Scientist: The target is a GFA family protein from a Verrucomicrobiota bacterium.

Target sequence: MEIAGGCLCGGTRYVLKVAPFSLVDCHCHDCRRSCGAPCVTWGSVRRADLIIGGREPRKVAHAGRIRSFAACCGTHLFFEESSDSETIDVTIASLDDPAPFAPQKVIWLEDKLPWVVIDQSLPSFPRSSAEGESKKNKTEKVKKSYKGSNGIEK

Starting minibinder: NKEEEREQDAADFEVLKVMAKNYGIEMSDEETEAFAQWLKEQGKDLGPPDYFKENVKEFREYVKENQ

Here is the predicted structure of the unmutated complex.
């Protein structure tokens, strides 16, 4: 069945024609700052499977990525690797019924706040899941250069 | 322009259809189109899910009183 979501005030609404894939909790600095939250749960759909109704979201370009916020109330709704990327990411928490779409992995652990507890049974990655091996136990943190949101889904 | 308006209308229609289905409200395509238009005329957003049923009820009362 089709899945619906939207912003806090209902000015922007959307439908996913299919269940989102690549469900992740991202702890990267940019996700934390853009949402004012310790991490963000994302799911992906192909662009053709996302229908947006109501008020057009406001797009913000940052670090080569695009984040969409409801123009009416500021809710963070979407993330795109570029304006022509094949997929678009949706904040799972903005769905009307987000419970079925639990994250399946945890990314950007090197940016995780020390007081946040994660499900240790999930694969977890210091950065994007494409950049390193999953860690089940905590080890030394690795310091790196700029960390943006480059690896949310890739 | 008219193409952008038609695309927006189609998207609003699809969103409203899904909301009605999810909340167990039977709305025909014709009624859904009229509801979408009524929301515009009232200056109302598509609305948060909590208010959807109230908006449909208000719309249906409006239609009754204007028949």
């Amino acid at each position: 069945m089709e899945i619906a979501g939207g912003c806090l005030c209902g000015g922007t609404r959307y439908v996913l024609k299919v269940a989102p894939f690549s469900l992740v909790d991202c702890h990267c600095h940019d996700c934390r700052r853009s949402c004012g939250a310790p991490c963000v749960t994302w799911g992906s759909v192909r662009r053709a499977d996302l229908i947006i109704g109501g008020r057009e979201p406001r797009k913000v370009a940052h670090a080569g990525r695009i984040r969409s916020f409801a123009a009416c109330c500021g809710t963070h709704l979407f993330f795109e690797e570029s304006s022509d990327s094949e997929t678009i990411d949706v904040t799972i928490a903005s769905l009307d019924d987000p419970a079925p779409f639990a994250p399946q992995k945890v990314i950007w652990l090197e940016d995780k706040l020390p007081w946040v507890v994660i499900d240790q049974s999930l694969p977890s990655f210091p950065r994007s899941s494409a950049e390193g091996e999953s860690k089940k136990n905590k080890t030394e943190k690795v310091k790196k250069s700029y960390k943006g949101s480059n690896g949310i889904e890739k | 322009n008219k193409e952008e308006e038609r695309e927006q209308d189609a998207a609003d229609f699809e969103v409203l259809k899904v909301m009605a289905k999810n909340y167990g409200i039977e709305m025909s395509d014709e009624e859904t189109e009229a509801f979408a238009q009524w929301l515009k005329e009232q200056g109302k957003d598509l609305g948060p899910p909590d208010y959807f049923k109230e908006n449909v009820k208000e719309f249906r009362e409006y239609v009754k009183e204007n028949q």

Colleague: All structures here are computed, and every binding outcome is judged from them rather than measured.

Scientist: Will the target be bound less tightly after changing the binder's Asp12 to Lys?

Colleague: Yes, less tightly, as predicted. Asp12, in the first helix, hydrogen-bonds to the backbone of target Gly54. Lys, perhaps too long, only grazes target Gly53, and binder Gln8 and Val15 lose contacts too. The starting design remains the template.

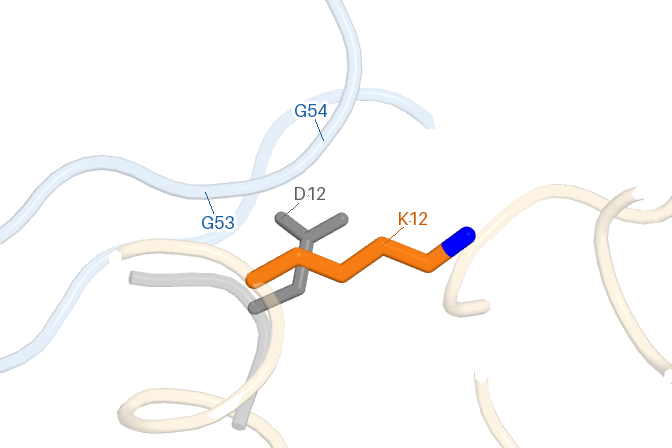
Asp12 to Lys near target Gly53 and Gly54, with the old side chain gray, the new orange and target residues blue. Here and below, any dashes link polar atoms that lie close in one sampled model; the discussion ignores those that don't recur across predictions.

Scientist: Does a mutant with Gln8 to Met, Ala11 to Met and Lys21 to Leu retain less affinity than the template?

Colleague: Yes, far less is expected, and its placement becomes uncertain. Met cannot replace Gln8's hydrogen bond to target Gly54 and might crowd target Ile51 at position 11, while Lys21 has no stable contact to lose. No single edit can be blamed.

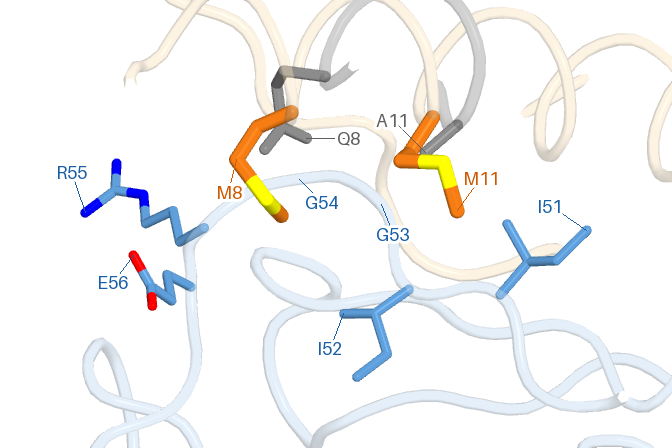
Gln8 to Met and Ala11 to Met beside target Ile51 through Glu56.

Scientist: How does Pro48 to Leu change affinity?

Colleague: It probably raises it, making this the template. Both residues rest against target Cys9 and Gly10, so the contacts don't explain the gain. Leu may fit better or relax the binder's loop.

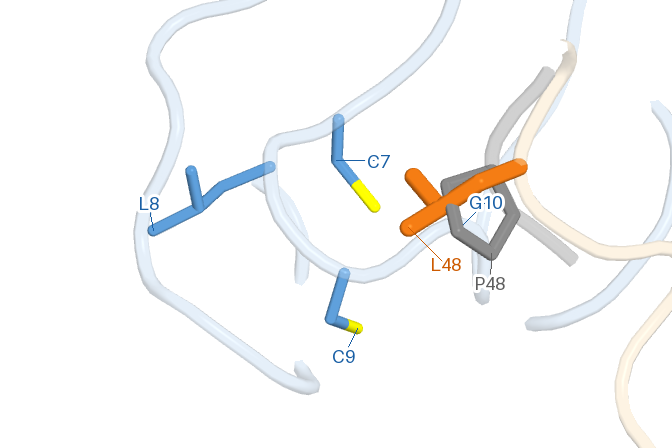
Pro48 to Leu beside target Cys9 and Gly10.

Scientist: Would you rate Asp45 to Thr positive, negative or null for affinity?

Colleague: Negative, most likely. This loop residue lies against target Gly11, and Thr also reaches Gly10. But binder Gly47 loses its backbone hydrogen bond to that same Gly10, which may outweigh the added packing.

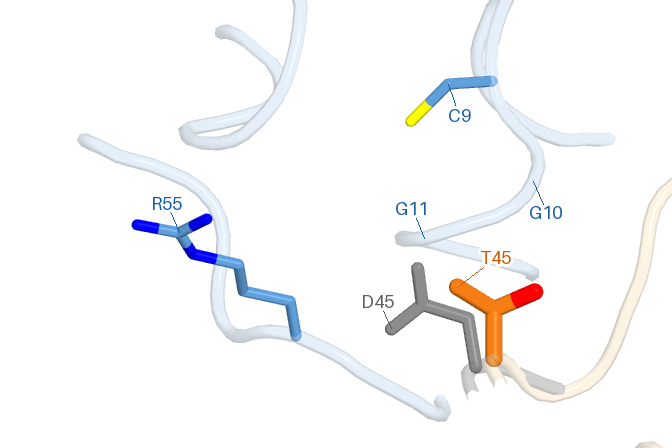
Asp45 to Thr near target Gly10, Gly11 and Arg55.

Scientist: With Lys2 to Ser, Asp45 to Val and Leu48 to Ile, is it a better binder than the template?

Colleague: No, it is predicted to be poorer. Val45 adds packing on target Gly10, but Ile48 gives up that residue, keeping only Cys9. Position 2 makes no lasting contact either way, and the effects can't be separated.

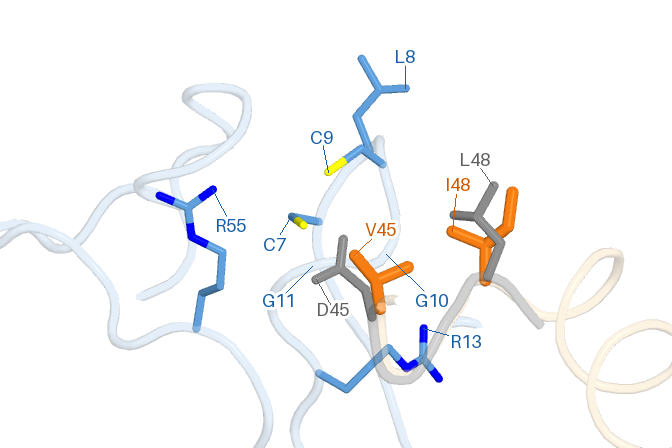
Asp45 to Val and Leu48 to Ile along target Cys9 through Gly11.

Scientist: Will Asp12 to Ser, Asn22 to His and Phe35 to Leu loosen binding?

Colleague: Yes, greatly, in the prediction, which finds no reliable pose. Two anchors change together: Asp12's bond to target Gly54, and Asn22, which touches target Met1 and bonds to Glu2's backbone. Binder Phe35, in the second helix, might support the fold instead.

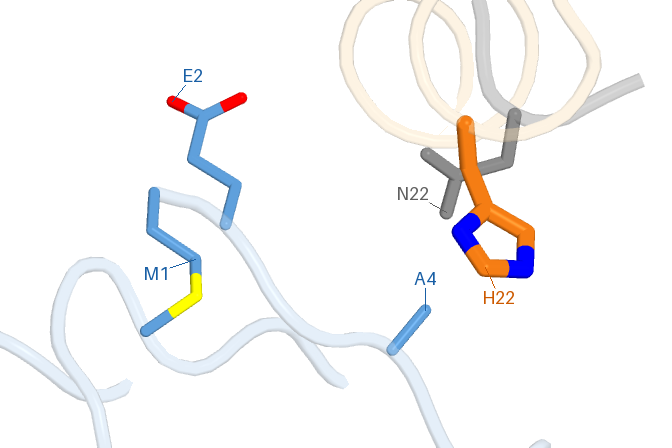
Asn22 to His near target Met1, Glu2 and Ala4.

Scientist: Does the mutant with Val18 to Thr and Leu46 to Ile retain less affinity?

Colleague: Yes, much less, as modelled. Thr18 still meets target Glu2 and Val15, but brings a hydroxyl into a packing site. Ile46 keeps target Arg13 and Gly53 while losing Gly54. Either change could be costly.

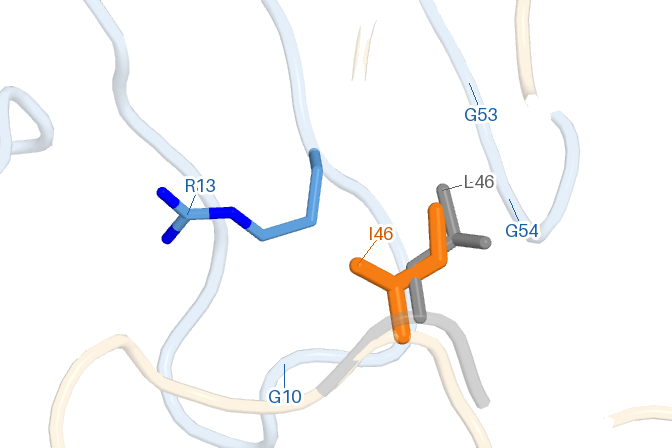
Leu46 to Ile near target Arg13, Gly53 and Gly54.

Scientist: What do Leu46 to Asn and Leu48 to Phe do to affinity?

Colleague: They probably lower it sharply, leaving no dependable pose. Polar Asn may poorly replace Leu46's packing on target Arg13, Gly53 and Gly54, and Phe may be too bulky beside target Cys9 and Gly10.

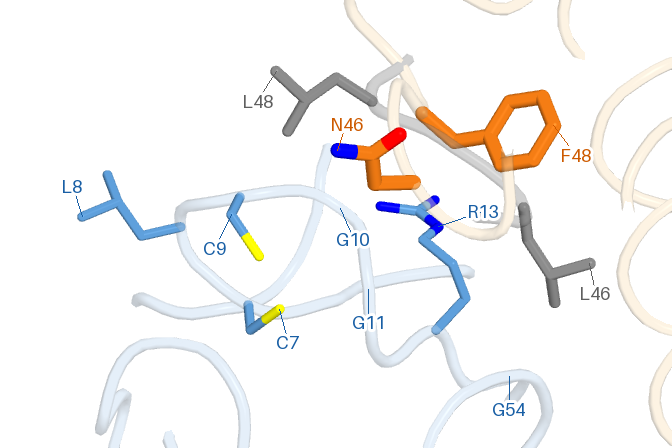
Leu46 to Asn and Leu48 to Phe, overlaid on the template's pose near target Cys9, Gly10, Arg13 and Gly54.

Scientist: Are Val15 to Ile and Asn22 to Gln positive, negative or null together?

Colleague: Negative, most likely. Ile15 spreads from target Arg13 onto Val15, Ile51, Ile52 and Gly53. Gln22, however, abandons target Met1 and Glu2 to hydrogen-bond with Asp96. Broader packing may not make up for the lost anchor.

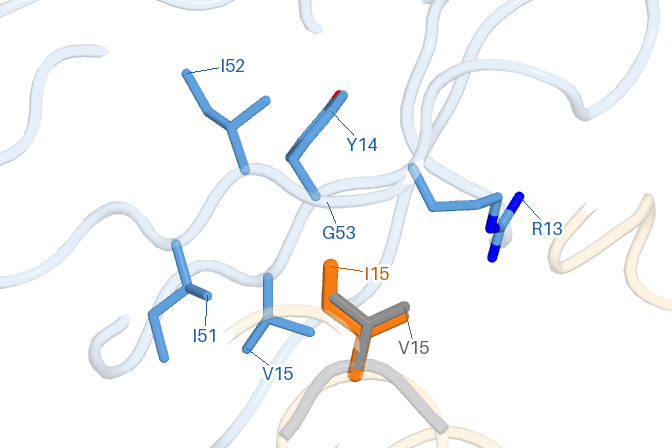
Val15 to Ile among target Arg13, Val15 and Ile51 through Gly53.

Scientist: Does Asp12 to Asn make a better binder?

Colleague: No, the predictions are on par, so the template stays. Similarly sized Asn keeps the bond to target Gly54's backbone, suggesting that the charge is dispensable.

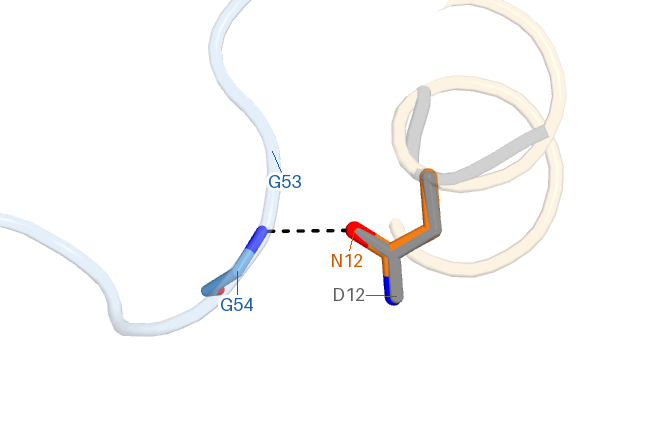
Asp12 to Asn beside target Gly53 and Gly54.

Scientist: Will the target be held less tightly after Met19 to Gln?

Colleague: Yes, weaker binding is predicted. Met19, in the first helix, packs against target Arg13, whereas Gln hydrogen-bonds to it. Nonpolar contact seems worth more here, perhaps because water competes for hydrogen bonds.

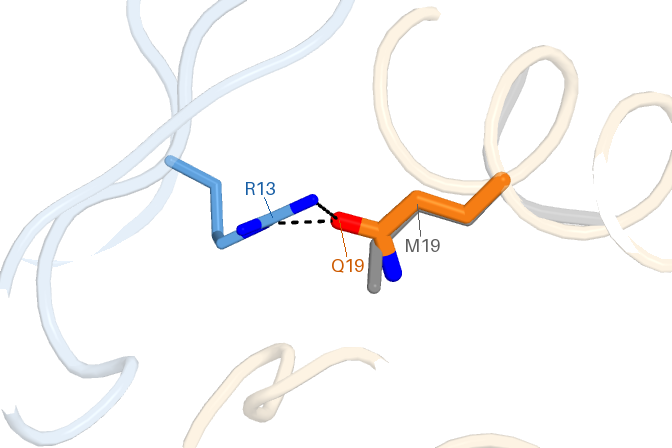
Met19 to Gln beside target Arg13.

Scientist: Does pairing Asp12 to Asn with Asp45 to Ile leave less affinity?

Colleague: No, it is expected to hold more, and both edits enter the template. Asn12 keeps its bond and is neutral alone, which points to Ile45, perhaps offering target Gly11 more nonpolar surface than Asp, Thr or Val. Binder Val15 also gains target Ile51, while binder Pro49 leaves target Asp96.

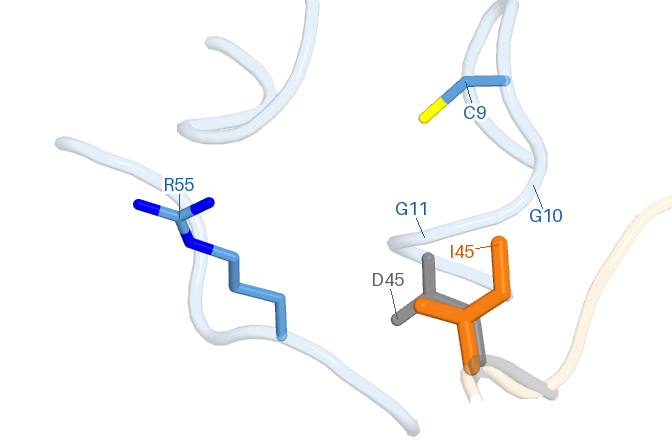
Asp45 to Ile near target Gly10, Gly11 and Arg55.

Scientist: How do Ala11 to Lys and Leu48 to Gly affect affinity?

Colleague: They probably leave it about unchanged, and neither is adopted here. Lys11 packs on target Ile51, which Ala only brushes. Gly48 sheds Leu's packing, but binder Gly47 bonds to target Arg13, and binder Tyr23 and Pro49 engage target Asp96. Binder Val15 and Asn22 each lose a contact, so the changes may cancel.

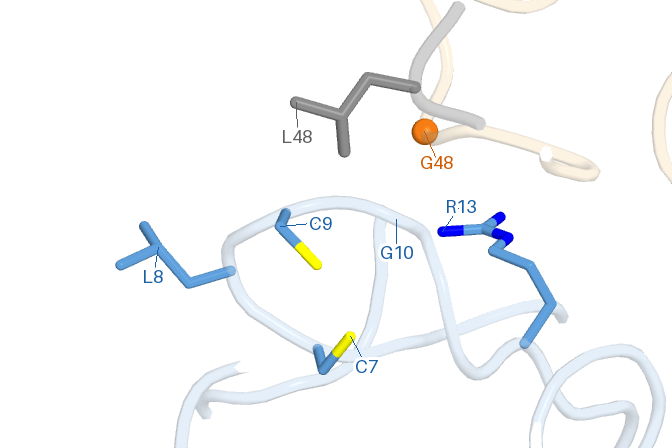
Leu48 to Gly near target Cys9, Gly10 and Arg13.

Scientist: How would you rate Glu26 to Pro for affinity?

Colleague: Null, most likely, so the template stands. Neither residue at this loop position steadily touches the target, though binder Val15 slips off target Arg13.

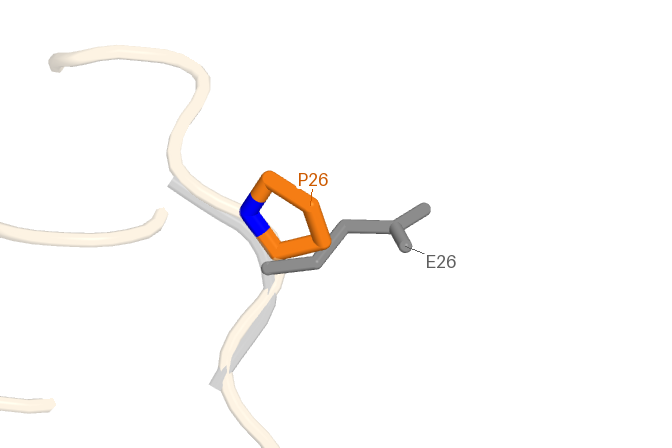
Glu26 to Pro, with no target residue close enough to draw.

Scientist: Is the Ala10 to Glu mutant a better binder?

Colleague: No, it is predicted to be far poorer. Neither side chain at this first-helix position holds the target. Binder Val15 loses target Ile51 and binder Pro49 gains target Arg13, but that hardly explains so large a drop.

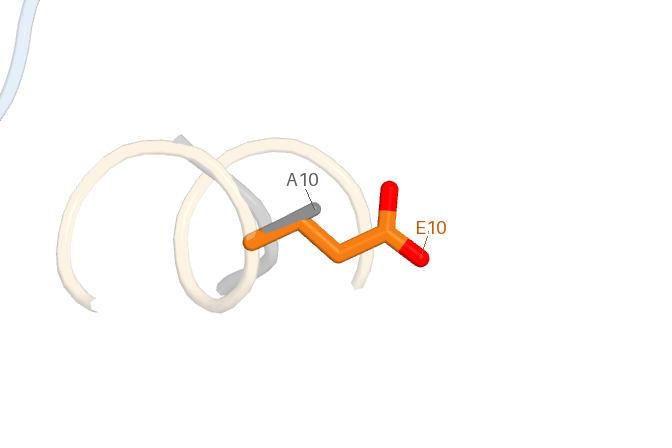
Ala10 to Glu, with no target residue within drawing range.

Scientist: Will binding be looser after Ala11 to Val and Tyr23 to Phe?

Colleague: Yes, much looser, as computed. Val11 meets target Ile51 while binder Val15 loses it. Phe23, like Tyr, only skims target Arg13 and Asp96. Val's weaker helix preference or Tyr's missing hydroxyl could matter, but the contacts don't settle it.

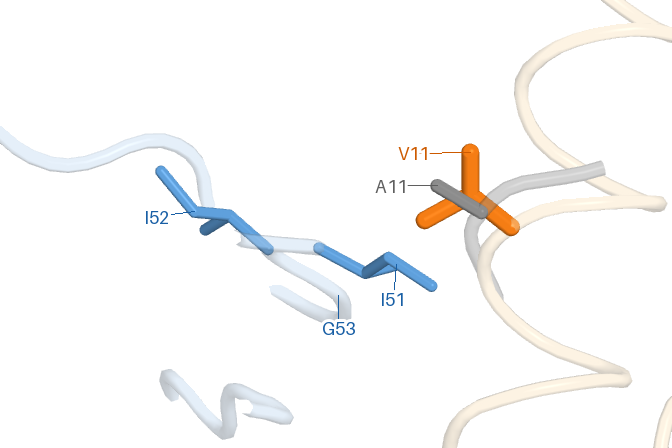
Ala11 to Val beside target Ile51, Ile52 and Gly53.

Scientist: Does the mutant with Lys2 to Ser, Glu14 to Lys and Glu41 to Ala retain less affinity?

Colleague: Yes, far less is predicted. Glu14 hardly reaches target Ile51, whereas Lys packs against it and forms a salt bridge with target Glu2. Yet binder Asn22 loses target Met1 and Glu2, and binder Val15 loses target Ile51. Positions 2 and 41 make no stable contacts, so any effect of theirs is presumably indirect.

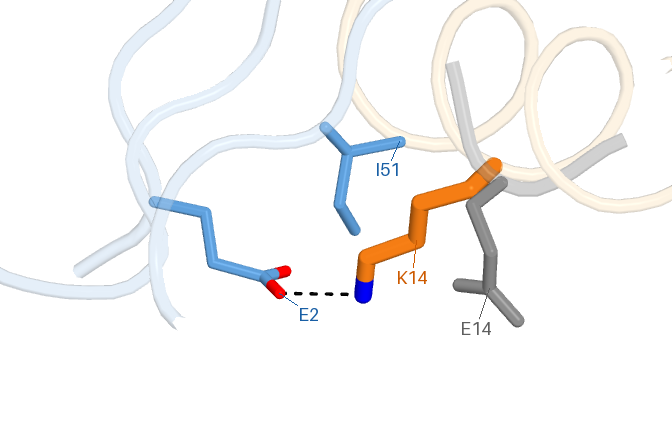
Glu14 to Lys near target Glu2 and Ile51.

Scientist: How do Glu14 to Lys, Leu48 to Gly and Tyr51 to Gln change affinity?

Colleague: They probably raise it, and all three are kept. Lys14 again engages target Glu2 and Ile51, now with binder Asn22's contacts intact. With Gly48, binder Gly47 again bonds to target Arg13, and binder Tyr23 and Pro49 meet target Asp96, although binder Val15 loses target Ile51. Binder position 51, in the third helix, has no steady contact. The credit belongs to the combination.

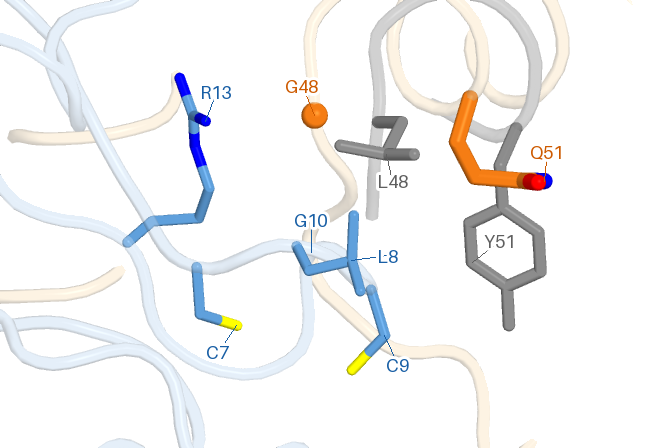
Leu48 to Gly and Tyr51 to Gln, with target Cys9, Gly10 and Arg13.

Scientist: Which design is best overall?

Colleague: That one, carrying Asn12, Lys14, Ile45, Gly48 and Gln51. It is predicted to bind far better than the start, with a confidently modelled interface.

Final sequence: NKEEEREQDAANFKVLKVMAKNYGIEMSDEETEAFAQWLKEQGKILGGPDQFKENVKEFREYVKENQ

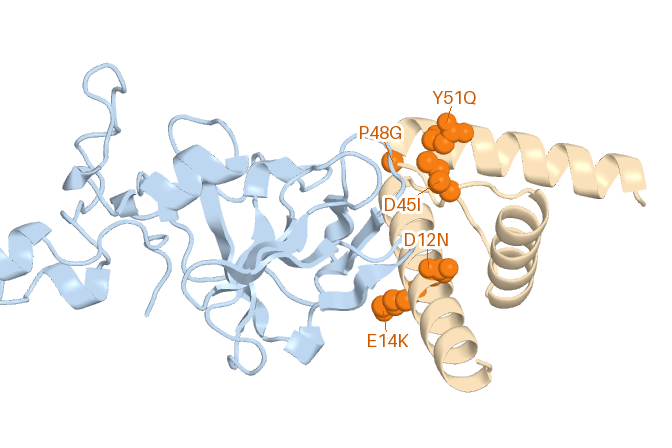
The final complex, target pale blue and binder pale orange, with side chains differing from the start as orange spheres.

Scientist: What does this target want from a binder?

Colleague: The predictions favor a helix and a loop working together. On the helix, Gln8 and Asn or Asp at 12 bond to the backbone of target Gly54, and Asn22 to that of target Glu2. Nonpolar Val15, Val18 and Met19 cover target Arg13 and Val15. In the best combination, Lys14 pairs with target Glu2, and Tyr23 bonds to target Asp96.

In the loop, they favor hydrophobic Ile45 and Leu46 against the target's glycines, with Gly47's backbone bonding to target Gly10 and Arg13, and Pro49 resting on target Asp96. Position 48 takes Leu or, with suitable partner edits, Gly.

They disfavor Glu at 10, Lys at 12, Gln at 19 and Thr at 45, and, less certainly, replacing Asn22 or Leu46. Extra contacts tend not to pay when an existing backbone hydrogen bond is lost.